# A two-helix contact surface on shikimate kinase

The target is shikimate kinase: MNIVLIGMRGSGKTTVGSILARKLGRELVEMDELIAQMAGMSIPEIVVKHSWAKFRDIEAELTPAISRRNNAIISAGGGVVTRENNIKELKKSGVLVWLNASVNSLLERIGQDPGRPPFVNGRSQRDDMALTLAEREPLYQQAADFIVDTEHKTPEAVAEEIIGFLQEEATDG

The starting binder, a small helical protein: SRERYERLRRKMERALEELRRQAAEGEDAETLLRQASKIFRIYLEVREVSGSDEREKAKEIMGDIVDIFLS

Here is the predicted structure of the unmutated complex.
Amino acid sequence: MNIVLIGMRGSGKTTVGSILARKLGRELVEMDELIAQMAGMSIPEIVVKHSWAKFRDIEAELTPAISRRNNAIISAGGGVVTRENNIKELKKSGVLVWLNASVNSLLERIGQDPGRPPFVNGRSQRDDMALTLAEREPLYQQAADFIVDTEHKTPEAVAEEIIGFLQEEATDG
Amino acid sequence: SRERYERLRRKMERALEELRRQAAEGEDAETLLRQASKIFRIYLEVREVSGSDEREKAKEIMGDIVDIFLS
Repeated sequence: MNIVLIGMRGSGKTTVGSILARKLGRELVEMDELIAQMAGMSIPEIVVKHSWAKFRDIEAELTPAISRRNNAIISAGGGVVTRENNIKELKKSGVLVWLNASVNSLLERIGQDPGRPPFVNGRSQRDDMALTLAEREPLYQQAADFIVDTEHKTPEAVAEEIIGFLQEEATDG
Repeated sequence: SRERYERLRRKMERALEELRRQAAEGEDAETLLRQASKIFRIYLEVREVSGSDEREKAKEIMGDIVDIFLS
């Protein structure tokens, strides 16, 4: 069964995903990194050359293939939940874990990334994050099988909480 | 146009066949990655000139590329 980490950019999905992969002896699939490697350009470059809508289409087309992995840790793109079919595909073989964080924490963790286009032109980085999180929060909540509040926790502590959830599910047998 | 779609689709299919041959012959990871990236960029062009039916066929090829990347 795959472990799928969902949440906003800056929520710690890749860092927590790396810790989970190490602790569980599983592979890590970083979806955004895979797209960038396949395109030969960064996500901001894809968006500038094409659009956010095109990037979402690519993301959606990759999701079924990534879902066919077995026992992988999947760090999913922050917008993967905006397409209901992505969630259906990921749930076929995976448990979805939402890494929740405040806007302030997300901004601190992403730091200085001025090259990344906002989702809506003309917005500040803070406003873009806050409005996007508000839009996506119901989608993350609906998609998640488990929610971890990452506020004031180390990535290791977050990973242990996720492992505890998985062990709790498995102890019925 | 339909003509441009057909040329790009055939180009993409030939490039995918070459990737499969390279993988079967044990080419190194950098060689496979460069070929897969080339196919992906052709795929992006296919999407710009194709309708919904043509895009569905191209999605099958996308799945094959991802499988090779992750294998």

Nothing here has been measured in a lab: the structures are modelled, and each effect is called from a structure prediction model's own scoring of the interface.

## Helix 3 facing M38

The first swap is I65→V, on the binder's helix 3. Regarding the target, the I65→V design is predicted to be a better binder than the starting one, so it becomes the working design. I65 lies against the target's M38, and V65 makes only slight contact with it. The binder's neighbours shift too: L33 now meets Q37, A36 meets M38 and F40 reaches L62, while M62 lets go of L62 and V66 of M38. Valine is a little smaller than isoleucine and just as greasy, so the likely reading is that this spot needs little bulk and the neighbours supply the gain.

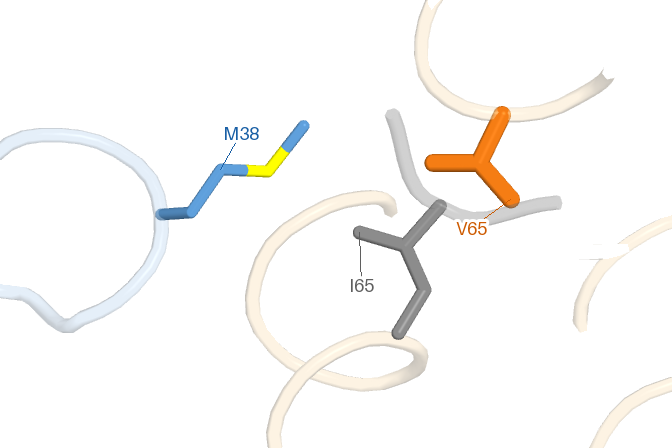
Close-up of I65→V beside the target's M38, with the old side chain in gray, the new one in orange and the target in blue. Dashes in these pictures mark polar contacts in a single prediction; the description keeps to bonds found in a majority of the models.

## The start of helix 2, along Q37 and M38

Next comes S37→A, on the binder's helix 2. In the model, this swap renders the binder less sticky toward the target, and the working design stays as it was. The S37 side chain hydrogen-bonds to the target's backbone at Q37 and M38. A37 rests against M38 instead, and the binder's D64 also loses its salt bridge with the target's R68. Alanine has no hydroxyl, so the lost hydrogen bonds are a plausible cost in this setting.

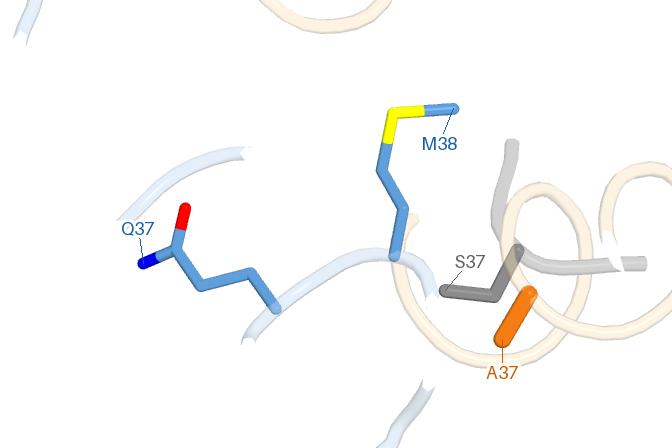
Close-up of S37→A with the target's Q37 and M38.

One residue earlier on the same helix, the swap is A36→S. What it does to predicted binding, relative to the working design, is essentially nothing, and it is not carried forward. A36 sits against the target's M38, while S36 has only marginal contact there. Serine is nearly as small as alanine, which probably explains why the change is tolerated; the thinner contact with M38 does not show up as a penalty.

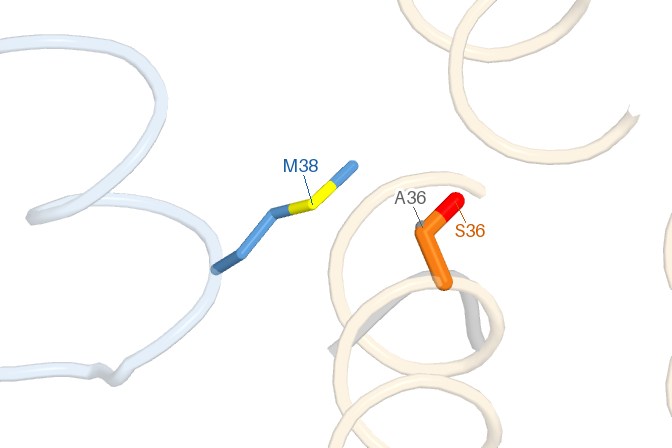
Close-up of A36→S next to the target's M38.

Position 37 returns with a much larger side chain, S37→W. Relative to the working design, this one probably binds far worse, by prediction, and it is set aside. The serine's hydrogen bonds to the backbone of Q37 and M38 are what the swap puts at risk. The model cannot settle on a trustworthy placement for the tryptophan design, so there are no new contacts to read. The sheer size of tryptophan in place of serine is the likeliest problem.

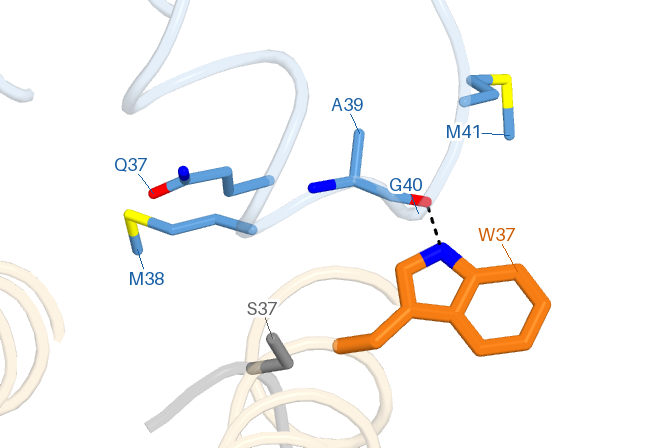
Close-up of S37→W with the target's Q37, M38, A39, G40 and M41.

Further along helix 2, the swap is F40→Y. Standing against the working design: predicted to underperform it by a wide margin, so F40 stays. In the working design F40 is surrounded by the target's M38, A39, I58 and L62. The tyrosine design has no reliable predicted placement. Tyrosine keeps the aromatic ring and adds a hydroxyl, so the probable fault is a polar group set among mostly greasy neighbours.

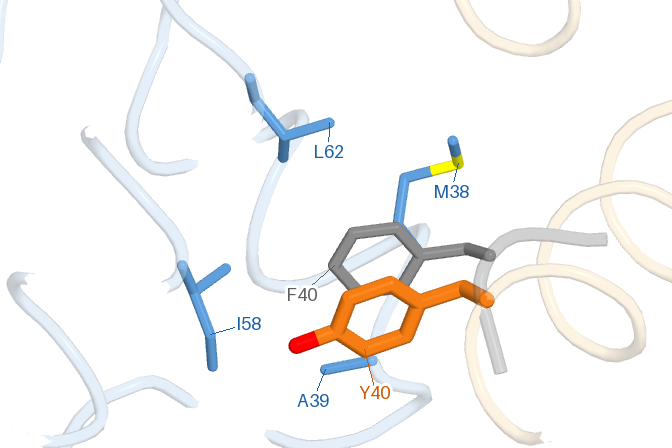
Close-up of F40→Y with the target's M38, A39, I58 and L62.

## Both helices, from M38 across to R69

Two swaps come together here: L33→A on helix 2 and D67→R on helix 3. Regarding the target, the double swap is predicted to be a worse binder than the working design, which is kept. L33 touches the target's Q37, and A33 holds no lasting contact. D67 forms salt bridges with R68 and R69, whereas R67 sets a positive charge close to R68. Elsewhere the binder's V66 gains M38, and L70 gains L34 and a hydrogen bond from its backbone to R69; A36 loses M38, F40 loses L62 and R47 loses D57. Like charges repel, which makes R67 a reasonable suspect, but the pair does not separate its effect from that of A33.

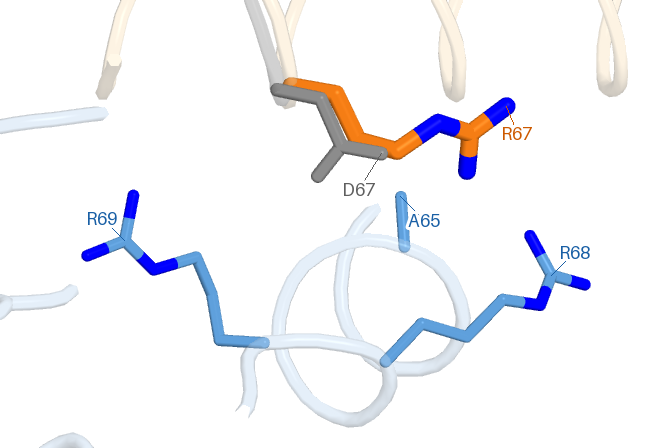
Close-up of D67→R with the target's A65, R68 and R69.

Position 36 comes up again as A36→L. In the model, the swap leaves the binder less sticky toward the target than the working design, and it is dropped. A36 lies on M38, but L36 finds no stable partner on the target. The binder's S37 also loses its hydrogen bond to the backbone of Q37, and D64 its salt bridge with R68. Leucine is considerably bulkier than alanine, so crowding is a fair inference, in keeping with the harmless swap to small serine.

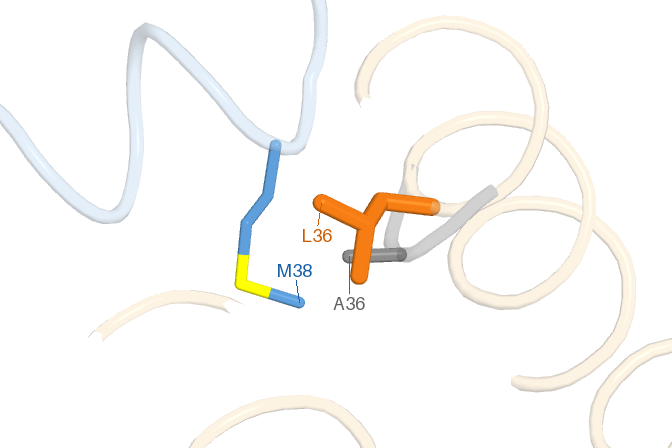
Close-up of A36→L next to the target's M38.

Near the far end of helix 3, the swap is L70→K. What it does to binding, relative to the working design, is reduce it severely, according to the prediction, and L70 remains. L70 nestles against the target's V29 and R69. With lysine there, the complex has no dependable predicted arrangement. Lysine trades a greasy side chain for a positive charge in a spot that already has an arginine beside it, which is probably unwelcome.

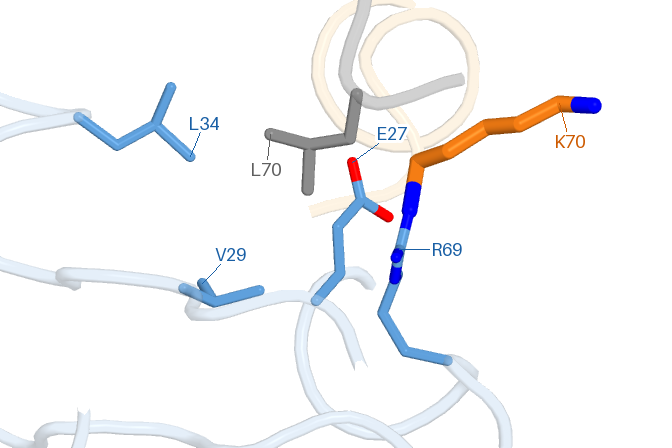
Close-up of L70→K with the target's E27, V29, L34 and R69.

The same residue is then changed by L70→P. Relative to the working design, this probably binds far worse too, in the model's view, and it goes no further. The contacts at stake are again those with V29 and R69, and again no believable placement emerges. Proline fits poorly within helices and has a smaller greasy surface than leucine. Either could contribute, and the prediction does not tell them apart.

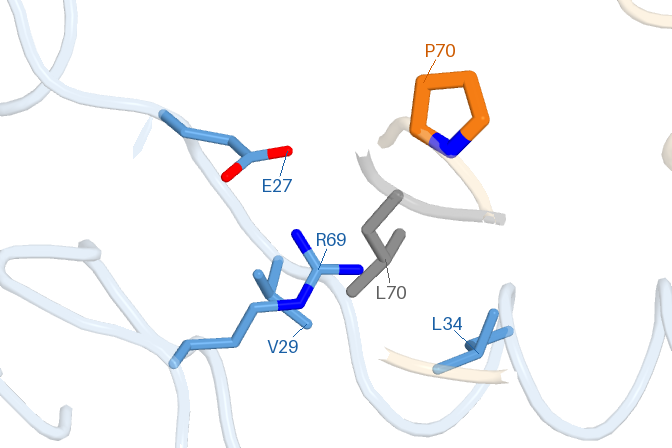
Close-up of L70→P with the target's E27, V29, L34 and R69.

Earlier on helix 3, the swap is E60→Y. Standing against the working design: predicted to underperform it, so E60 is retained. E60 reaches the target through its backbone, which hydrogen-bonds to R68; Y60 has no persistent contact. The binder's K59 gains contact with E61, but A36 loses M38, D64 loses its salt bridge with R68 and F69 loses Q37. Since E60's own contact does not involve its side chain, the contacts do not show plainly why tyrosine is worse here.

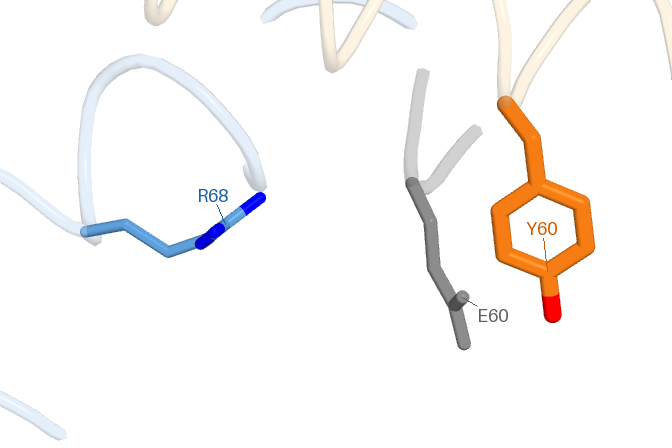
Close-up of E60→Y with the target's R68.

Back on helix 2, the swap is F40→T. Regarding the target, this design is predicted to be a far worse binder than the working one, and F40 stays in place. The phenylalanine's neighbours are M38, A39, I58 and L62, and the threonine design yields no placement that can be trusted. Threonine is smaller, more polar and not aromatic, so it probably cannot replace the greasy surface that phenylalanine offers.

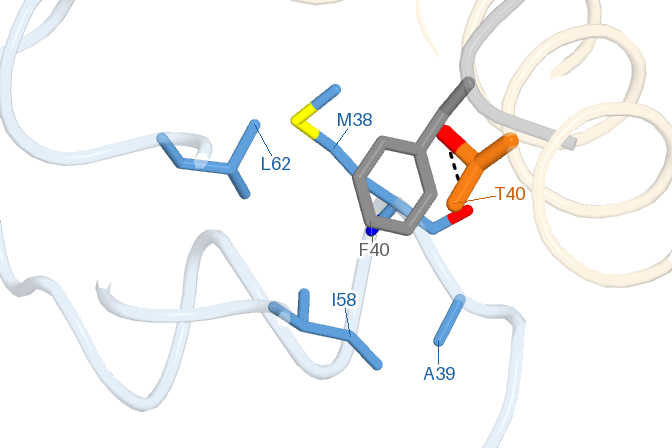
Close-up of F40→T with the target's M38, A39, I58 and L62.

At the end of helix 3, the swap is L70→R. In the model, it renders the binder far less sticky toward the target, and the working design is unchanged. L70's contacts with V29 and R69 have no readable replacement, because the arginine design is not placed with any certainty. As with lysine, the likely objection is a positive charge where a greasy side chain had been, close to the target's own R69.

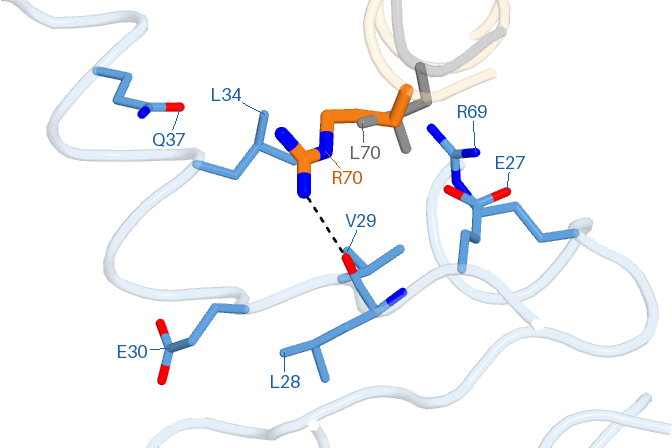
Close-up of L70→R with the target's E27, L28, V29, E30, L34, Q37 and R69.

## The charged stretch at K54, D57 and E61

Another pair arrives together, F40→L and R47→F, both on helix 2. What they do to predicted binding, relative to the working design, is reduce it greatly, and neither is kept. F40 touches M38, A39, I58 and L62. R47 forms salt bridges with the target's D57 and E61, though its positive charge also lies close to K54. The double swap has no secure predicted placement. Phenylalanine cannot form those salt bridges, a likely cost, but the share owed to each swap is unknown.

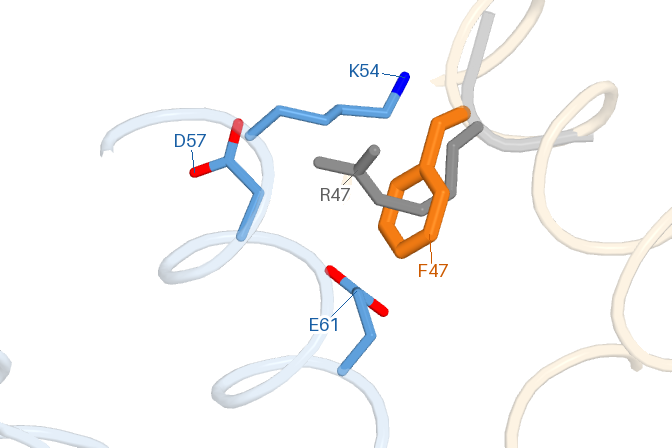
Close-up of R47→F, laid onto the earlier design's pose, with the target's K54, D57 and E61.

The next pair is S37→A and R47→H, also on helix 2. Relative to the working design, it probably binds far better, by prediction, and it becomes the new working design. A37 and the target's M38 now share a backbone-to-backbone hydrogen bond. H47 lies against K54 and hydrogen-bonds to E61, giving up the arginine's salt bridges with D57 and E61. The binder's L44 gains H50, K59 gains E61 and V65 gains M38, while A36 loses M38, F40 loses L62 and Y43 loses some of its contact with E61. Histidine usually carries less positive charge than arginine, so it may sit more easily beside K54. S37→A alone was predicted to be worse, so the gain appears to need R47→H, but histidine has not been tried alone.

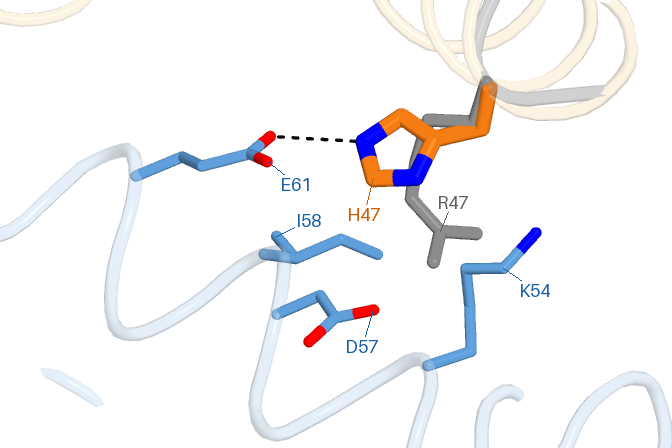
Close-up of R47→H, with the old binder laid onto the new pose, and the target's K54, D57, I58 and E61.

On helix 3, the swap is K59→V. Standing against the working design: predicted to outperform it, so V59 is carried forward. Both the lysine and the valine rest against the target's E61, and the binder's Y43 additionally gains I58. Giving up a positive charge near an acidic residue would not obviously help, and the contacts offer only that small gain at Y43 as a clue. The reason remains open.

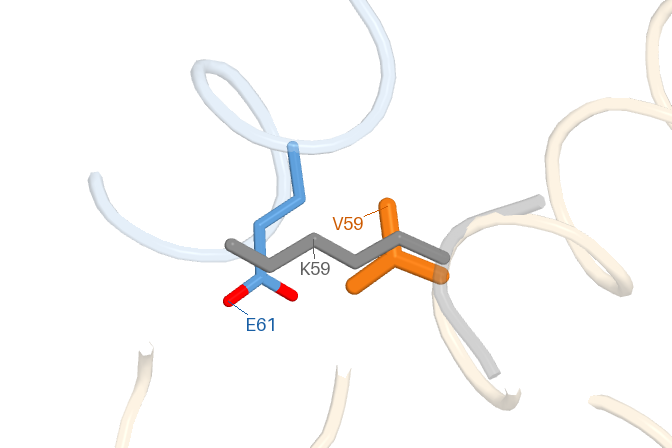
Close-up of K59→V beside the target's E61.

On helix 2, the swap is L44→F. Regarding the target, the variant is predicted to be about as good a binder as the working design, and L44 is kept. L44 touches H50, while F44 spreads over M41, I46, H50 and I58. The binder's A36 also regains M38, and F40 regains L62. Phenylalanine's larger greasy surface plausibly accounts for the wider contact at position 44, yet the prediction shows no benefit from it.

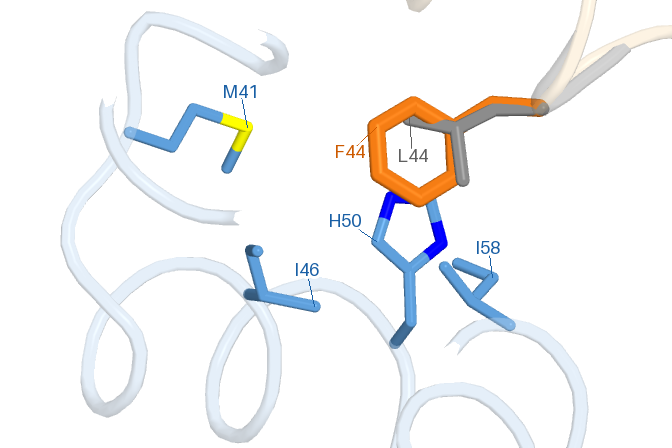
Close-up of L44→F with the target's M41, I46, H50 and I58.

A little further along, the swap is E48→D. In the model, it makes the binder neither more nor less sticky toward the target, and the working design stands. E48 has no lasting partner on the target, whereas D48 forms a salt bridge with K54. Both side chains are negatively charged, so the character of the spot hardly changes, which may be why the added salt bridge brings no visible gain.

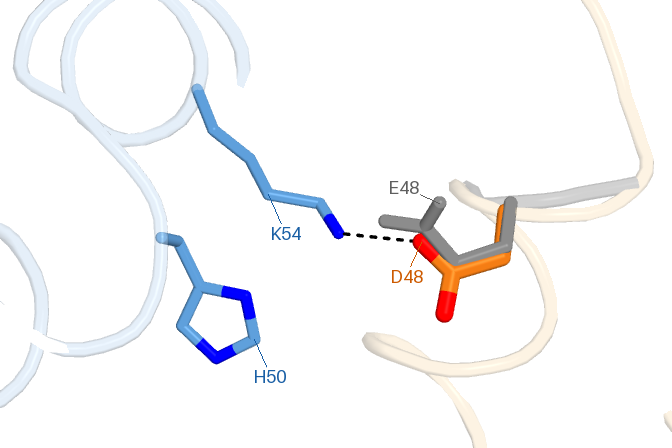
Close-up of E48→D with the target's H50 and K54.

The last pair is F40→L on helix 2 and V59→Y on helix 3. What it does to predicted binding, relative to the working design, is reduce it drastically, and it is rejected. F40 rests on M38, A39 and I58, and V59 on E61; the double swap has no credible placement to compare with them. Leucine lacks the aromatic ring, a possible cause, but tyrosine at 59 could be equally to blame.

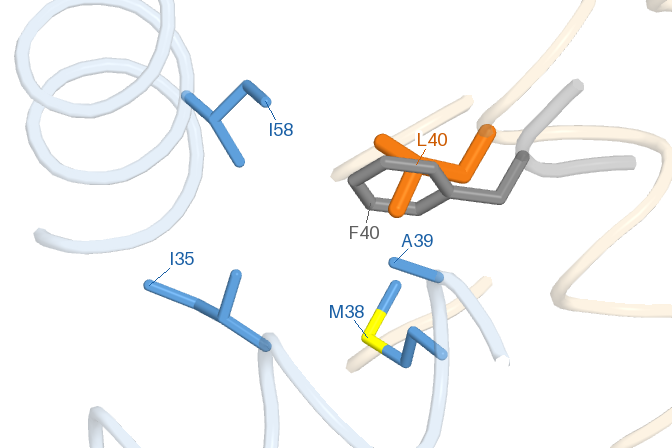
Close-up of F40→L with the target's I35, M38, A39 and I58.

## The best design and its contact surface

The best design overall carries I65→V, S37→A, R47→H and K59→V, and is predicted to bind far better than the starting binder: SRERYERLRRKMERALEELRRQAAEGEDAETLLRQAAKIFRIYLEVHEVSGSDEREKAVEIMGDVVDIFLS

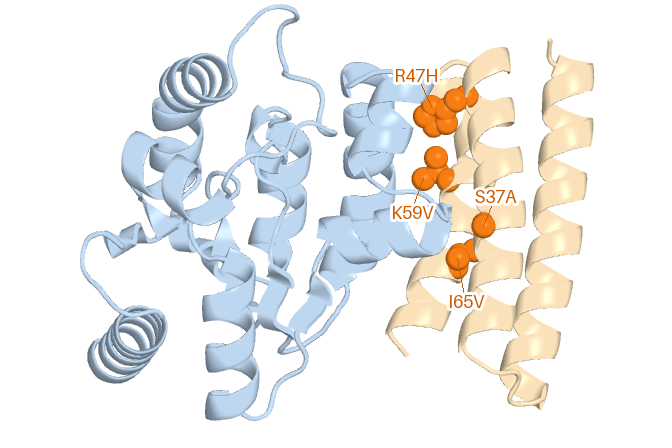
The whole final complex, with the target in pale blue, the binder in pale orange and the side chains that differ from the start as orange spheres.

## What this target wants from a binder

The predictions favor a greasy, aromatic anchor on helix 2 against the target's M38, A39 and I58. Phenylalanine at position 40 fills that role; tyrosine and threonine each fail there, and leucine appears only in failing pairs. At the end of helix 3, they favor leucine at position 70, close to V29, L34 and R69. Lysine, arginine and proline are all strongly disfavored there.

Where helix 2 passes M38, small side chains are the safer choice. Position 36 accepts alanine or serine but not leucine. Position 37 rejects tryptophan, and its alanine looks useful only alongside histidine at 47. On helix 3, valine suits position 65.

Around K54 and E61, histidine at position 47 is promising, with its credit still shared with alanine at 37. Valine at 59 is favored for reasons the contacts leave unclear. Near R68, an acidic residue at 67 makes sense on charge, though the arginine swap there was tested only alongside another change. Extra contacts are no guarantee: phenylalanine at 44 and aspartate at 48 both add them without any predicted gain.